The target is 7,8-dihydroneopterin aldolase from Alphaproteobacteria, possibly a single domain of it: MYRIFVRDLVLFVEVGVYESEKNRQQRIRLNIELDCEDTIAAAQDRIRGVVCYFSVVERIRAMLAEGHINLIETVADRAALLCLEDTRVHEARVTVEKLDVLDDAASVGVTVSRRR

The starting binder is a nanobody, numbered sequentially along its chain rather than by an antibody scheme: EVQLQESGGGLVQAGGSLRLSCAASGSTFNIRITGWYRQAPGKQREVVAVIYRLGYLQYVDSVKGRFTISRDNAKNTVYLQMNSLKPEDTAVYYCNVLFYSGGLEDEWGKGTLVTVSS

Backbone model:
Amino acid sequence: MYRIFVRDLVLFVEVGVYESEKNRQQRIRLNIELDCEDTIAAAQDRIRGVVCYFSVVERIRAMLAEGHINLIETVADRAALLCLEDTRVHEARVTVEKLDVLDDAASVGVTVSRRR
Amino acid sequence: EVQLQESGGGLVQAGGSLRLSCAASGSTFNIRITGWYRQAPGKQREVVAVIYRLGYLQYVDSVKGRFTISRDNAKNTVYLQMNSLKPEDTAVYYCNVLFYSGGLEDEWGKGTLVTVSS
């Protein structure tokens, strides 16, 4: 097994259940860890032989751009399931944080883990 | 380690234009995202426009086509050109940078007031 990670990915998205969160974007921070089947030797130094972190990020951006999502739990769950669509991914851990919700907390967030 | 100075706010009539500037100084090499935010009275601060280090841009829907974010790397300055201003654009506008210094950190400017009269 090898692990791919995306650390401190900041995205600007429509998320949240409260009226003050509707029709505006807020920044969220994602931390993603993927435990992948070890195909490194078989990949022979070619990107197609390994899980591509660029593709993971772009697919998550596309999912979040589709419209407003009420819960960061839903964001984390959908992102984790999206990563598992690559059959080489055995487990996906996604942490999603809102950075601007509470004045006296650095963030509020959720971690979702999904495995095959 | 990063200091921000906003300028360019003021009073303008509806339909008018303003250009905001956010000048960064200090350890600016590690800046990843620079953005403009605004806060109207009684509302939460909201993102308006951002520019990522590699040039990706994002705007809130309400300002698309009217506002343009741009960057002058030689001056370490990010601009917000605001055209076709509406009374609902009235707010204090803040600059924010996200940067790496042992971890992901941010810094906020003091804000500049934009008032759009009808």

Every structure here is predicted, and every binding outcome is computed from those structures rather than measured.

Step 1 is R32I, in the binder's CDR1. Here's what it does: it leaves predicted affinity about the same. Neither arginine nor isoleucine holds a steady contact with the target, which probably explains the indifference, although binder Y100 does gain packing against target D8. The starting design remains the current lead.

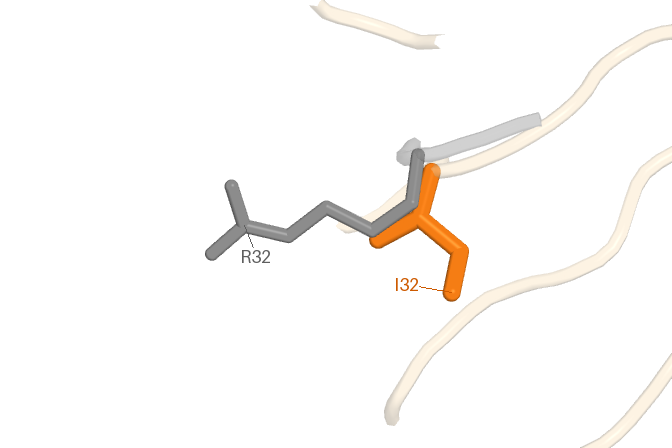
R32I, with no target residue near enough to draw; in the close-ups the old side chain is gray, the new one orange and target residues blue. In every panel, a dashed line is a polar contact in that particular model; the text goes by what most predictions agree on, which may be fewer bonds.

Step 2 is L104S, in CDR3. Given this swap, the model expects diminished binding. Leucine packs against D8 in a target loop, whereas the serine variant cannot be placed on the target with confidence. A small polar side chain may be unable to cover the same surface. L104 stays.

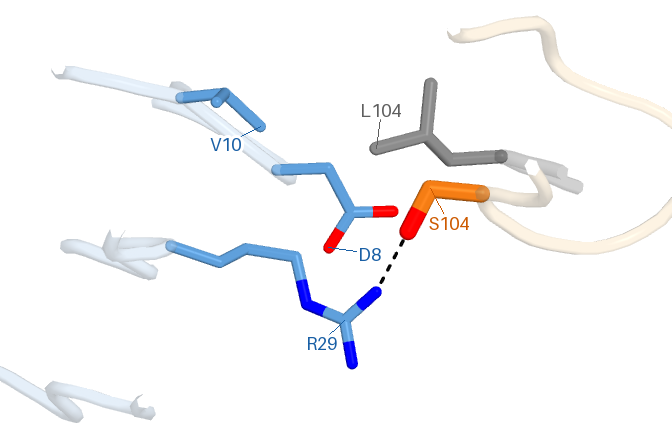
L104S with target D8, V10 and R29.

Step 3 is L98M, also in CDR3. All told, this variant is predicted to bind more strongly. Leucine rests on target V10; methionine keeps that contact and also reaches target R27. Its longer, unbranched side chain plausibly bridges these strand residues, since much of an arginine is hydrocarbon and can be packed against. The variant becomes the current lead.

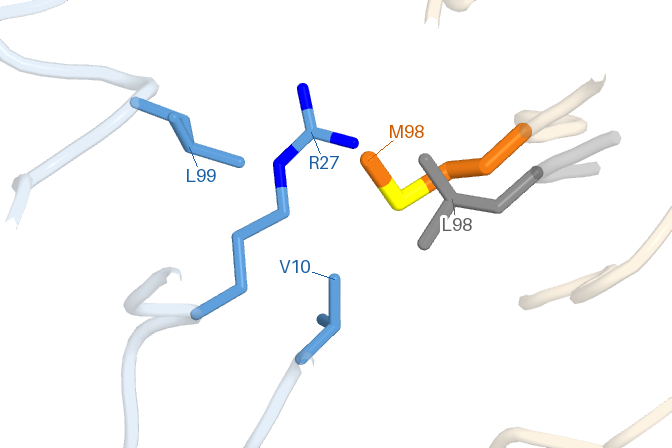
L98M with target V10, R27 and L99.

Step 4, S101D in CDR3, keeps predicted affinity essentially unchanged. Neither serine nor aspartate makes lasting contact with the target, so the added charge appears to have nothing to act on. The swap is not kept.

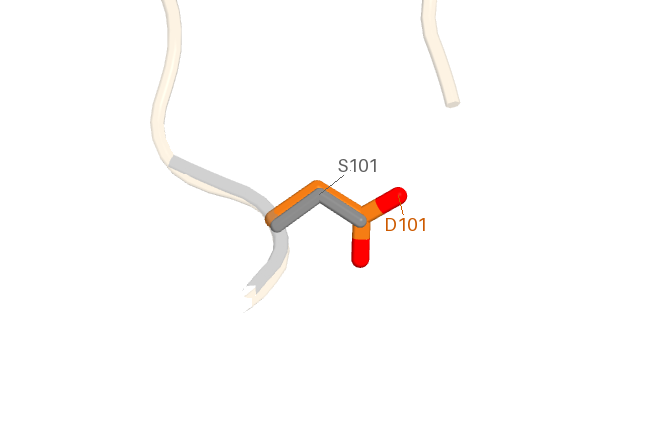
S101D, with no target residue close enough to show.

Given step 5, Y100E in CDR3, the model expects weaker binding. Tyrosine both hydrogen-bonds to target D8 and packs against it. Glutamate does neither and sets one negative charge beside another, a likely source of repulsion. A new hydrogen bond from binder R32 to the backbone of target D8 apparently cannot compensate, and Y100 stays.

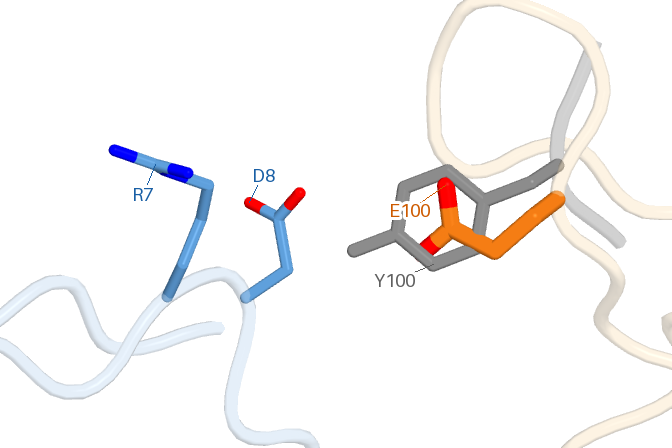
Y100E with target R7 and D8.

Step 6 is Y52H, in CDR2. All told, the variant is predicted to bind more weakly. Tyrosine hydrogen-bonds to the backbone of target V10 and packs against target F12, while histidine, perhaps too short, holds neither contact. Binder Q58 also loses its hydrogen bond to the F12 backbone, though the backbone of binder L104 gains one to target R29. The current lead stands.

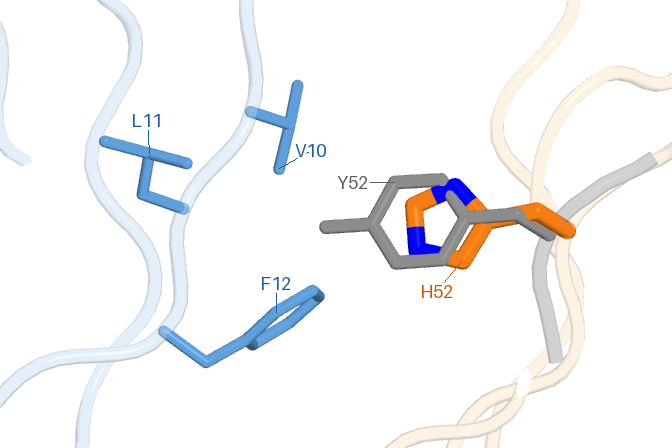
Y52H with target V10, L11 and F12.

Here's what step 7, Y56R in CDR2, does to this binder: it raises predicted affinity. Tyrosine only grazes R61 on a target helix. Arginine packs against R61 and forms a salt bridge with target E58. That pairing seems to outweigh both the nearby positive charge of R61 and a lost hydrogen bond between the binder's R45 backbone and target R24. The current lead now carries L98M and Y56R.

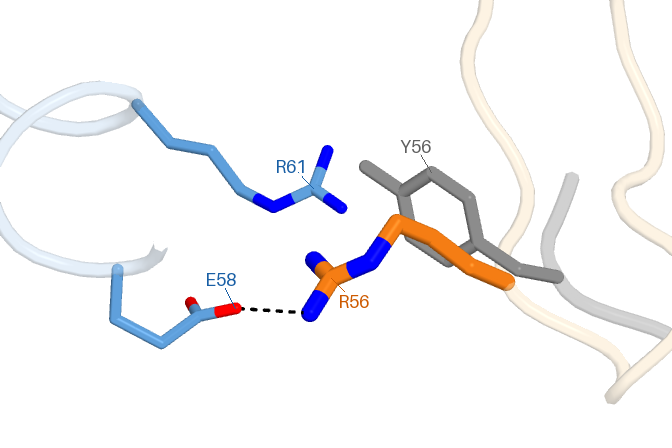
Y56R with target E58 and R61.

With step 8, I33L in CDR1, the model expects binding to be about unaltered. Both side chains pack against target V10 and F12, as suits two hydrophobic isomers. Around F12, binder Y37 gains packing while binder Y52 loses it, which may be an even trade. I33 is retained.

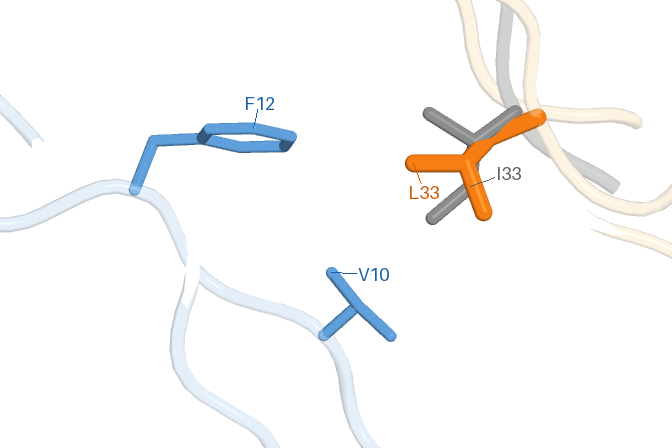
I33L with target V10 and F12.

Step 9 is D106R, in CDR3. This variant is predicted to bind far more weakly. Aspartate forms a salt bridge with target R27, and with arginine in its place no reliable bound arrangement emerges. Reversing the charge presumably removes that attraction and may add repulsion. The swap is discarded.

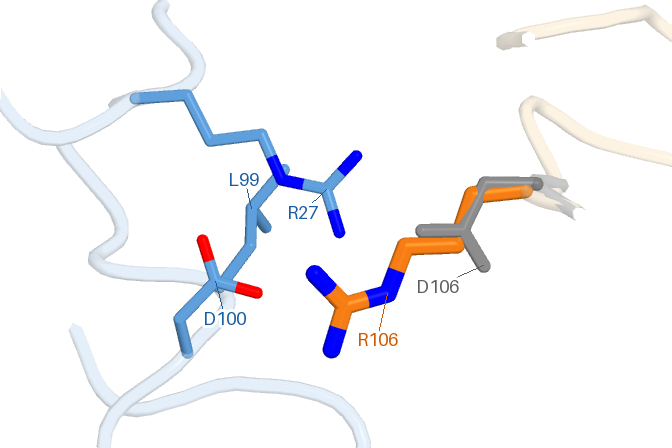
D106R laid onto the earlier design's pose, with target R27, L99 and D100.

Step 10, L104D in CDR3, lowers predicted affinity sharply. Leucine's packing on target D8 gives way to a complex too uncertain to interpret. Like serine, aspartate lacks leucine's hydrophobic bulk, and it would also bring a negative charge near D8, which may explain the larger drop. L104 stays.

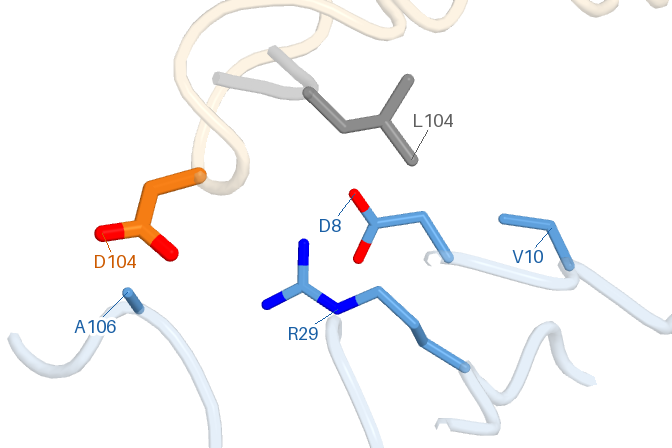
L104D laid onto the earlier design's pose, with target D8, V10, R29 and A106.

Given step 11, Q58I in CDR2, the model expects improved binding. Glutamine hydrogen-bonds to the backbone of target F12 and to target Q25; isoleucine gives these up and packs against F12. Elsewhere, the binder's L104 backbone gains a hydrogen bond to target R29, and binder I33 loses its packing on F12. Hydrogen bonds must compete with water, so covering an aromatic side chain may be worth more here. Q58I joins the current lead.

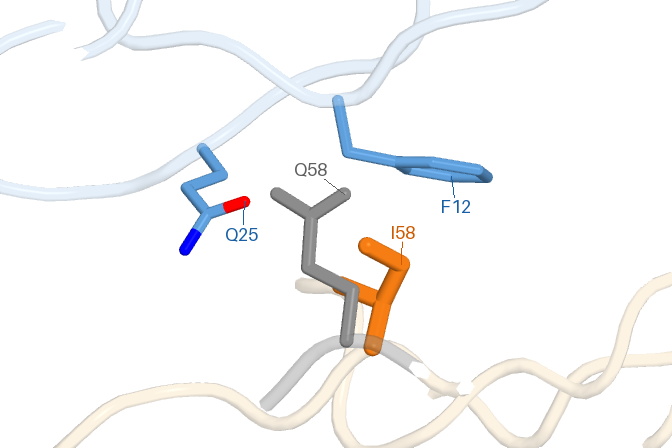
Q58I with target F12 and Q25.

Step 12 is M98L, restoring the original CDR3 residue. All told, this variant is predicted to bind more weakly. Leucine keeps target V10 but loses methionine's contact with target R27, and the hydrogen bond from the binder's L104 backbone to target R29 goes too. This mirrors step 3 and supports the idea that methionine's reach matters. M98 stays.

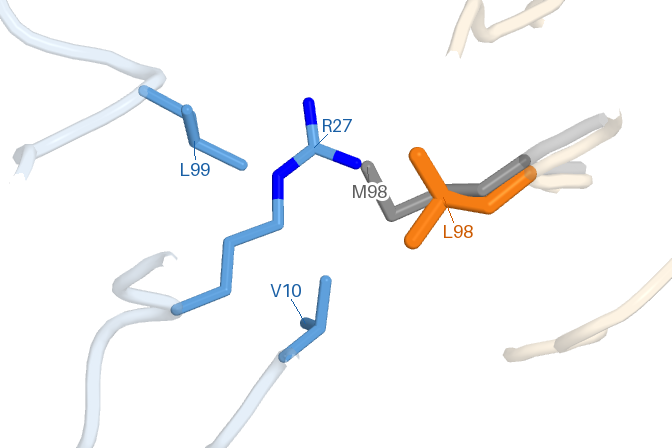
M98L with target V10, R27 and L99.

Here's what step 13, D106Y in CDR3, does: it greatly lowers predicted affinity. Aspartate pairs with target R27 while sitting near the like charge of target D100. Tyrosine would remove that repulsion, yet the variant finds no convincing placement. Since neutral and positive replacements both fare badly, the salt bridge is probably what counts, although both are also bulkier than aspartate. The current lead keeps D106.

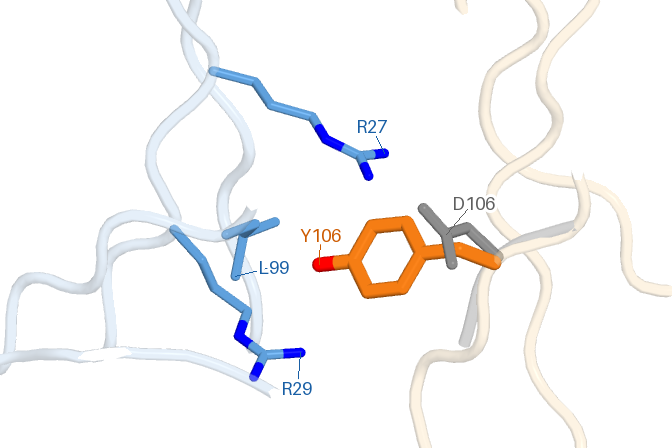
D106Y laid onto the earlier design's pose, with target R27, R29 and L99.

For step 14, I33P in CDR1, the model expects greatly diminished binding. Isoleucine packs against target V10, while the proline variant has no dependable binding position. Proline restricts the backbone and lacks an amide hydrogen, so it may distort this part of the nanobody as well as offering less side chain. It is not adopted.

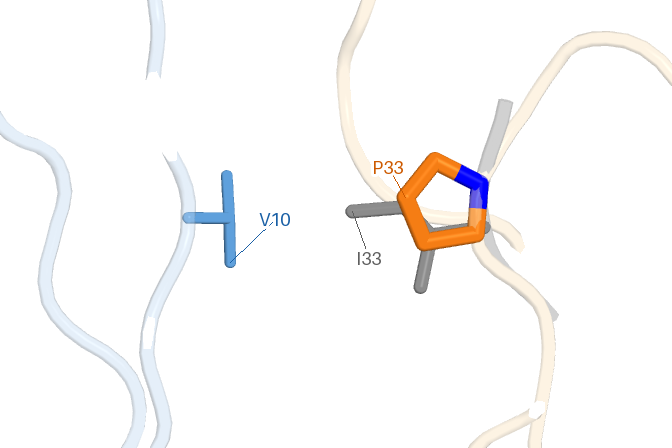
I33P laid onto the earlier design's pose, with target V10.

Step 15 is Y52V, in CDR2. The variant is predicted to bind far more weakly. Valine keeps neither tyrosine's hydrogen bond to the target's V10 backbone nor its packing on F12, and binder R56 loses its salt bridge to target E58. Framework residues Y37, K43 and V47 pick up contacts with target R27, R24 and Q25, respectively, suggesting that the binder shifts without recovering the loss. Y52 stays.

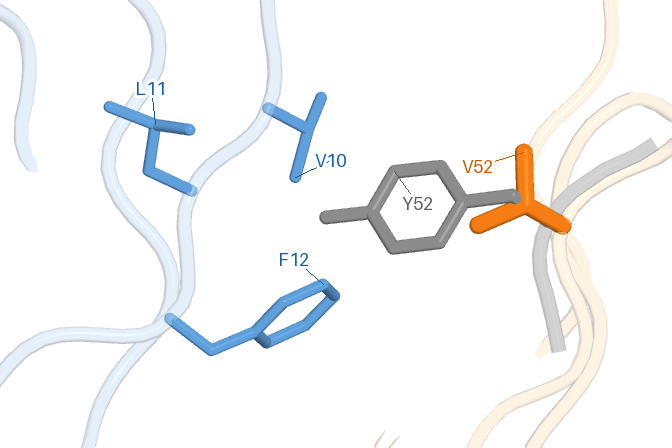
Y52V with target V10, L11 and F12.

Step 16, Y59F in CDR2, leaves predicted affinity much as it was. Tyrosine has no stable target contact, and phenylalanine merely brushes target Q25. The hydroxyl therefore seems to contribute little to this interface. The current lead is unchanged.

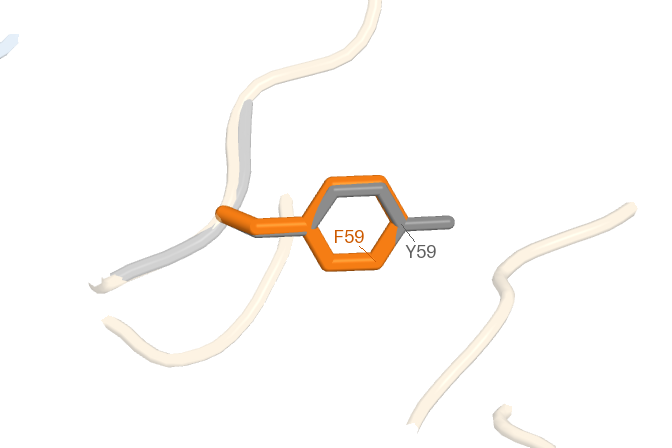
Y59F, with no target residue near enough to be drawn.

Given step 17, I33F in CDR1, the model expects reduced binding. Phenylalanine keeps isoleucine's contact with target V10 and adds one with F12. However, binder M98 loses its packing on target V10 and R27, and the binder's L104 backbone loses its hydrogen bond to target R29. The ring may be crowding CDR3 away, showing how a local gain can cost more elsewhere. I33 stays.

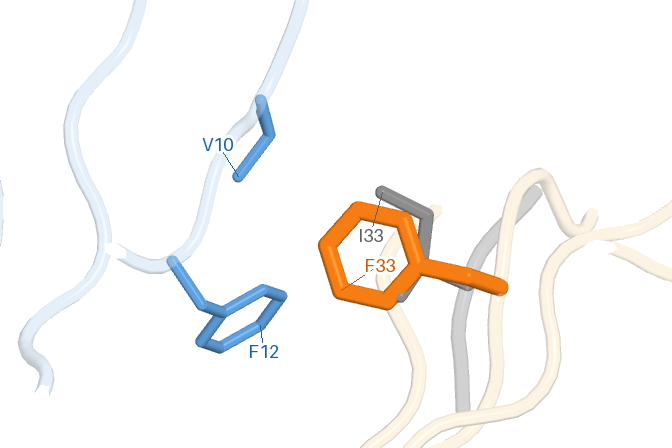
I33F with target V10 and F12.

Step 18 repeats Y52H, now with R56 and I58 present. All told, the variant is again predicted to bind more weakly. Histidine only skims target V10 and F12, without tyrosine's hydrogen bond or packing. Binder Y37 gains packing on target R27, and the binder's R45 backbone bonds to target R24, but these seem to be poor substitutes. Histidine and valine both appear to lack the necessary reach, and Y52 is kept.

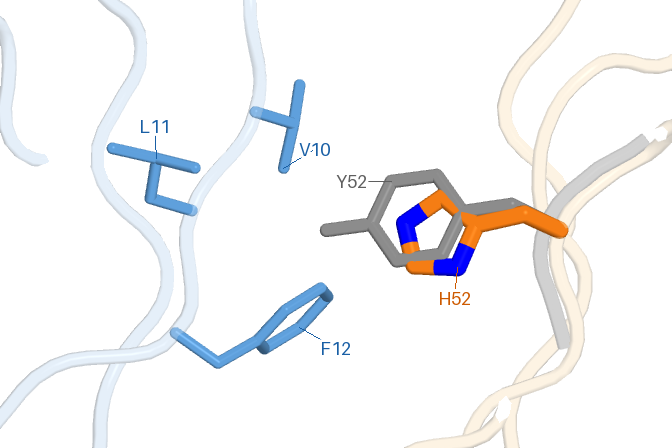
Y52H in this later background, with target V10, L11 and F12.

Here's what step 19, V50L in CDR2, does to this binder: it lowers predicted affinity by a wide margin. Both residues pack against target F12, though binder N96 loses its hydrogen bond to target R27. The extra bulk may nudge the binder out of position, but the contacts do not fully explain so large a drop. V50 stays.

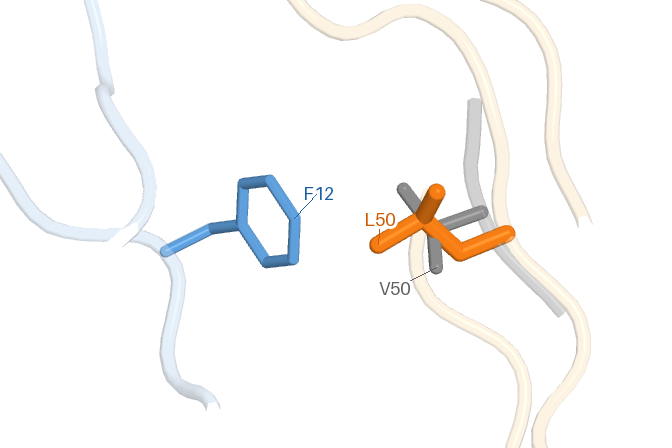
V50L with target F12.

The best design overall carries Y56R, Q58I and L98M. It is predicted to bind far better than the starting nanobody, with moderate confidence in the modelled interface.

Its sequence is: EVQLQESGGGLVQAGGSLRLSCAASGSTFNIRITGWYRQAPGKQREVVAVIYRLGRLIYVDSVKGRFTISRDNAKNTVYLQMNSLKPEDTAVYYCNVMFYSGGLEDEWGKGTLVTVSS

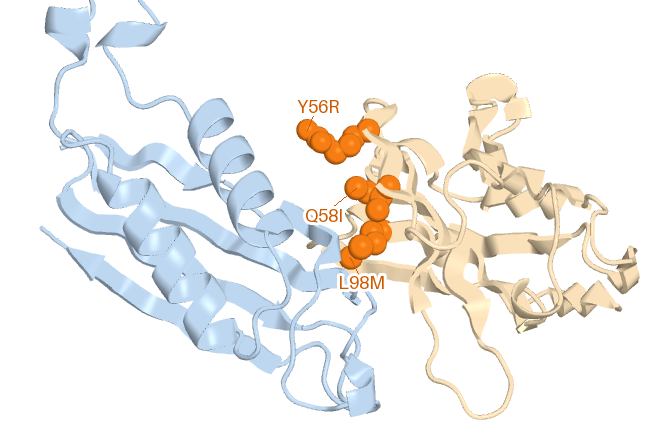
The final complex, with the target in pale blue, the binder in pale orange and side chains that differ from the start as orange spheres.

The predictions favor a closely fitted hydrophobic cover for target V10 and F12. Binder I33 and M98 rest on V10, while Y37, V47, V50, Y52 and I58 surround F12. They favor isoleucine or leucine at 33, a compact valine at 50, isoleucine over glutamine at 58, and methionine at 98 to reach target R27. At 52 they favor tyrosine, which combines packing with a hydrogen bond to the target's backbone.

Around that patch, the predictions favor side chains matched to the target's charges: aspartate at binder 106 for target R27, arginine at binder 56 for target E58, and uncharged Y100 and L104 against target D8. Binder N96 hydrogen-bonds to target R27, and framework Q44 to target S20 and R24, though neither was varied. The swaps tried at binder 32, 59 and 101 make little computed difference. The changes to avoid, by these predictions, are acids facing target D8, serine at 104, proline or phenylalanine at 33, extra bulk at 50, shorter residues at 52, and loss of the aspartate at 106.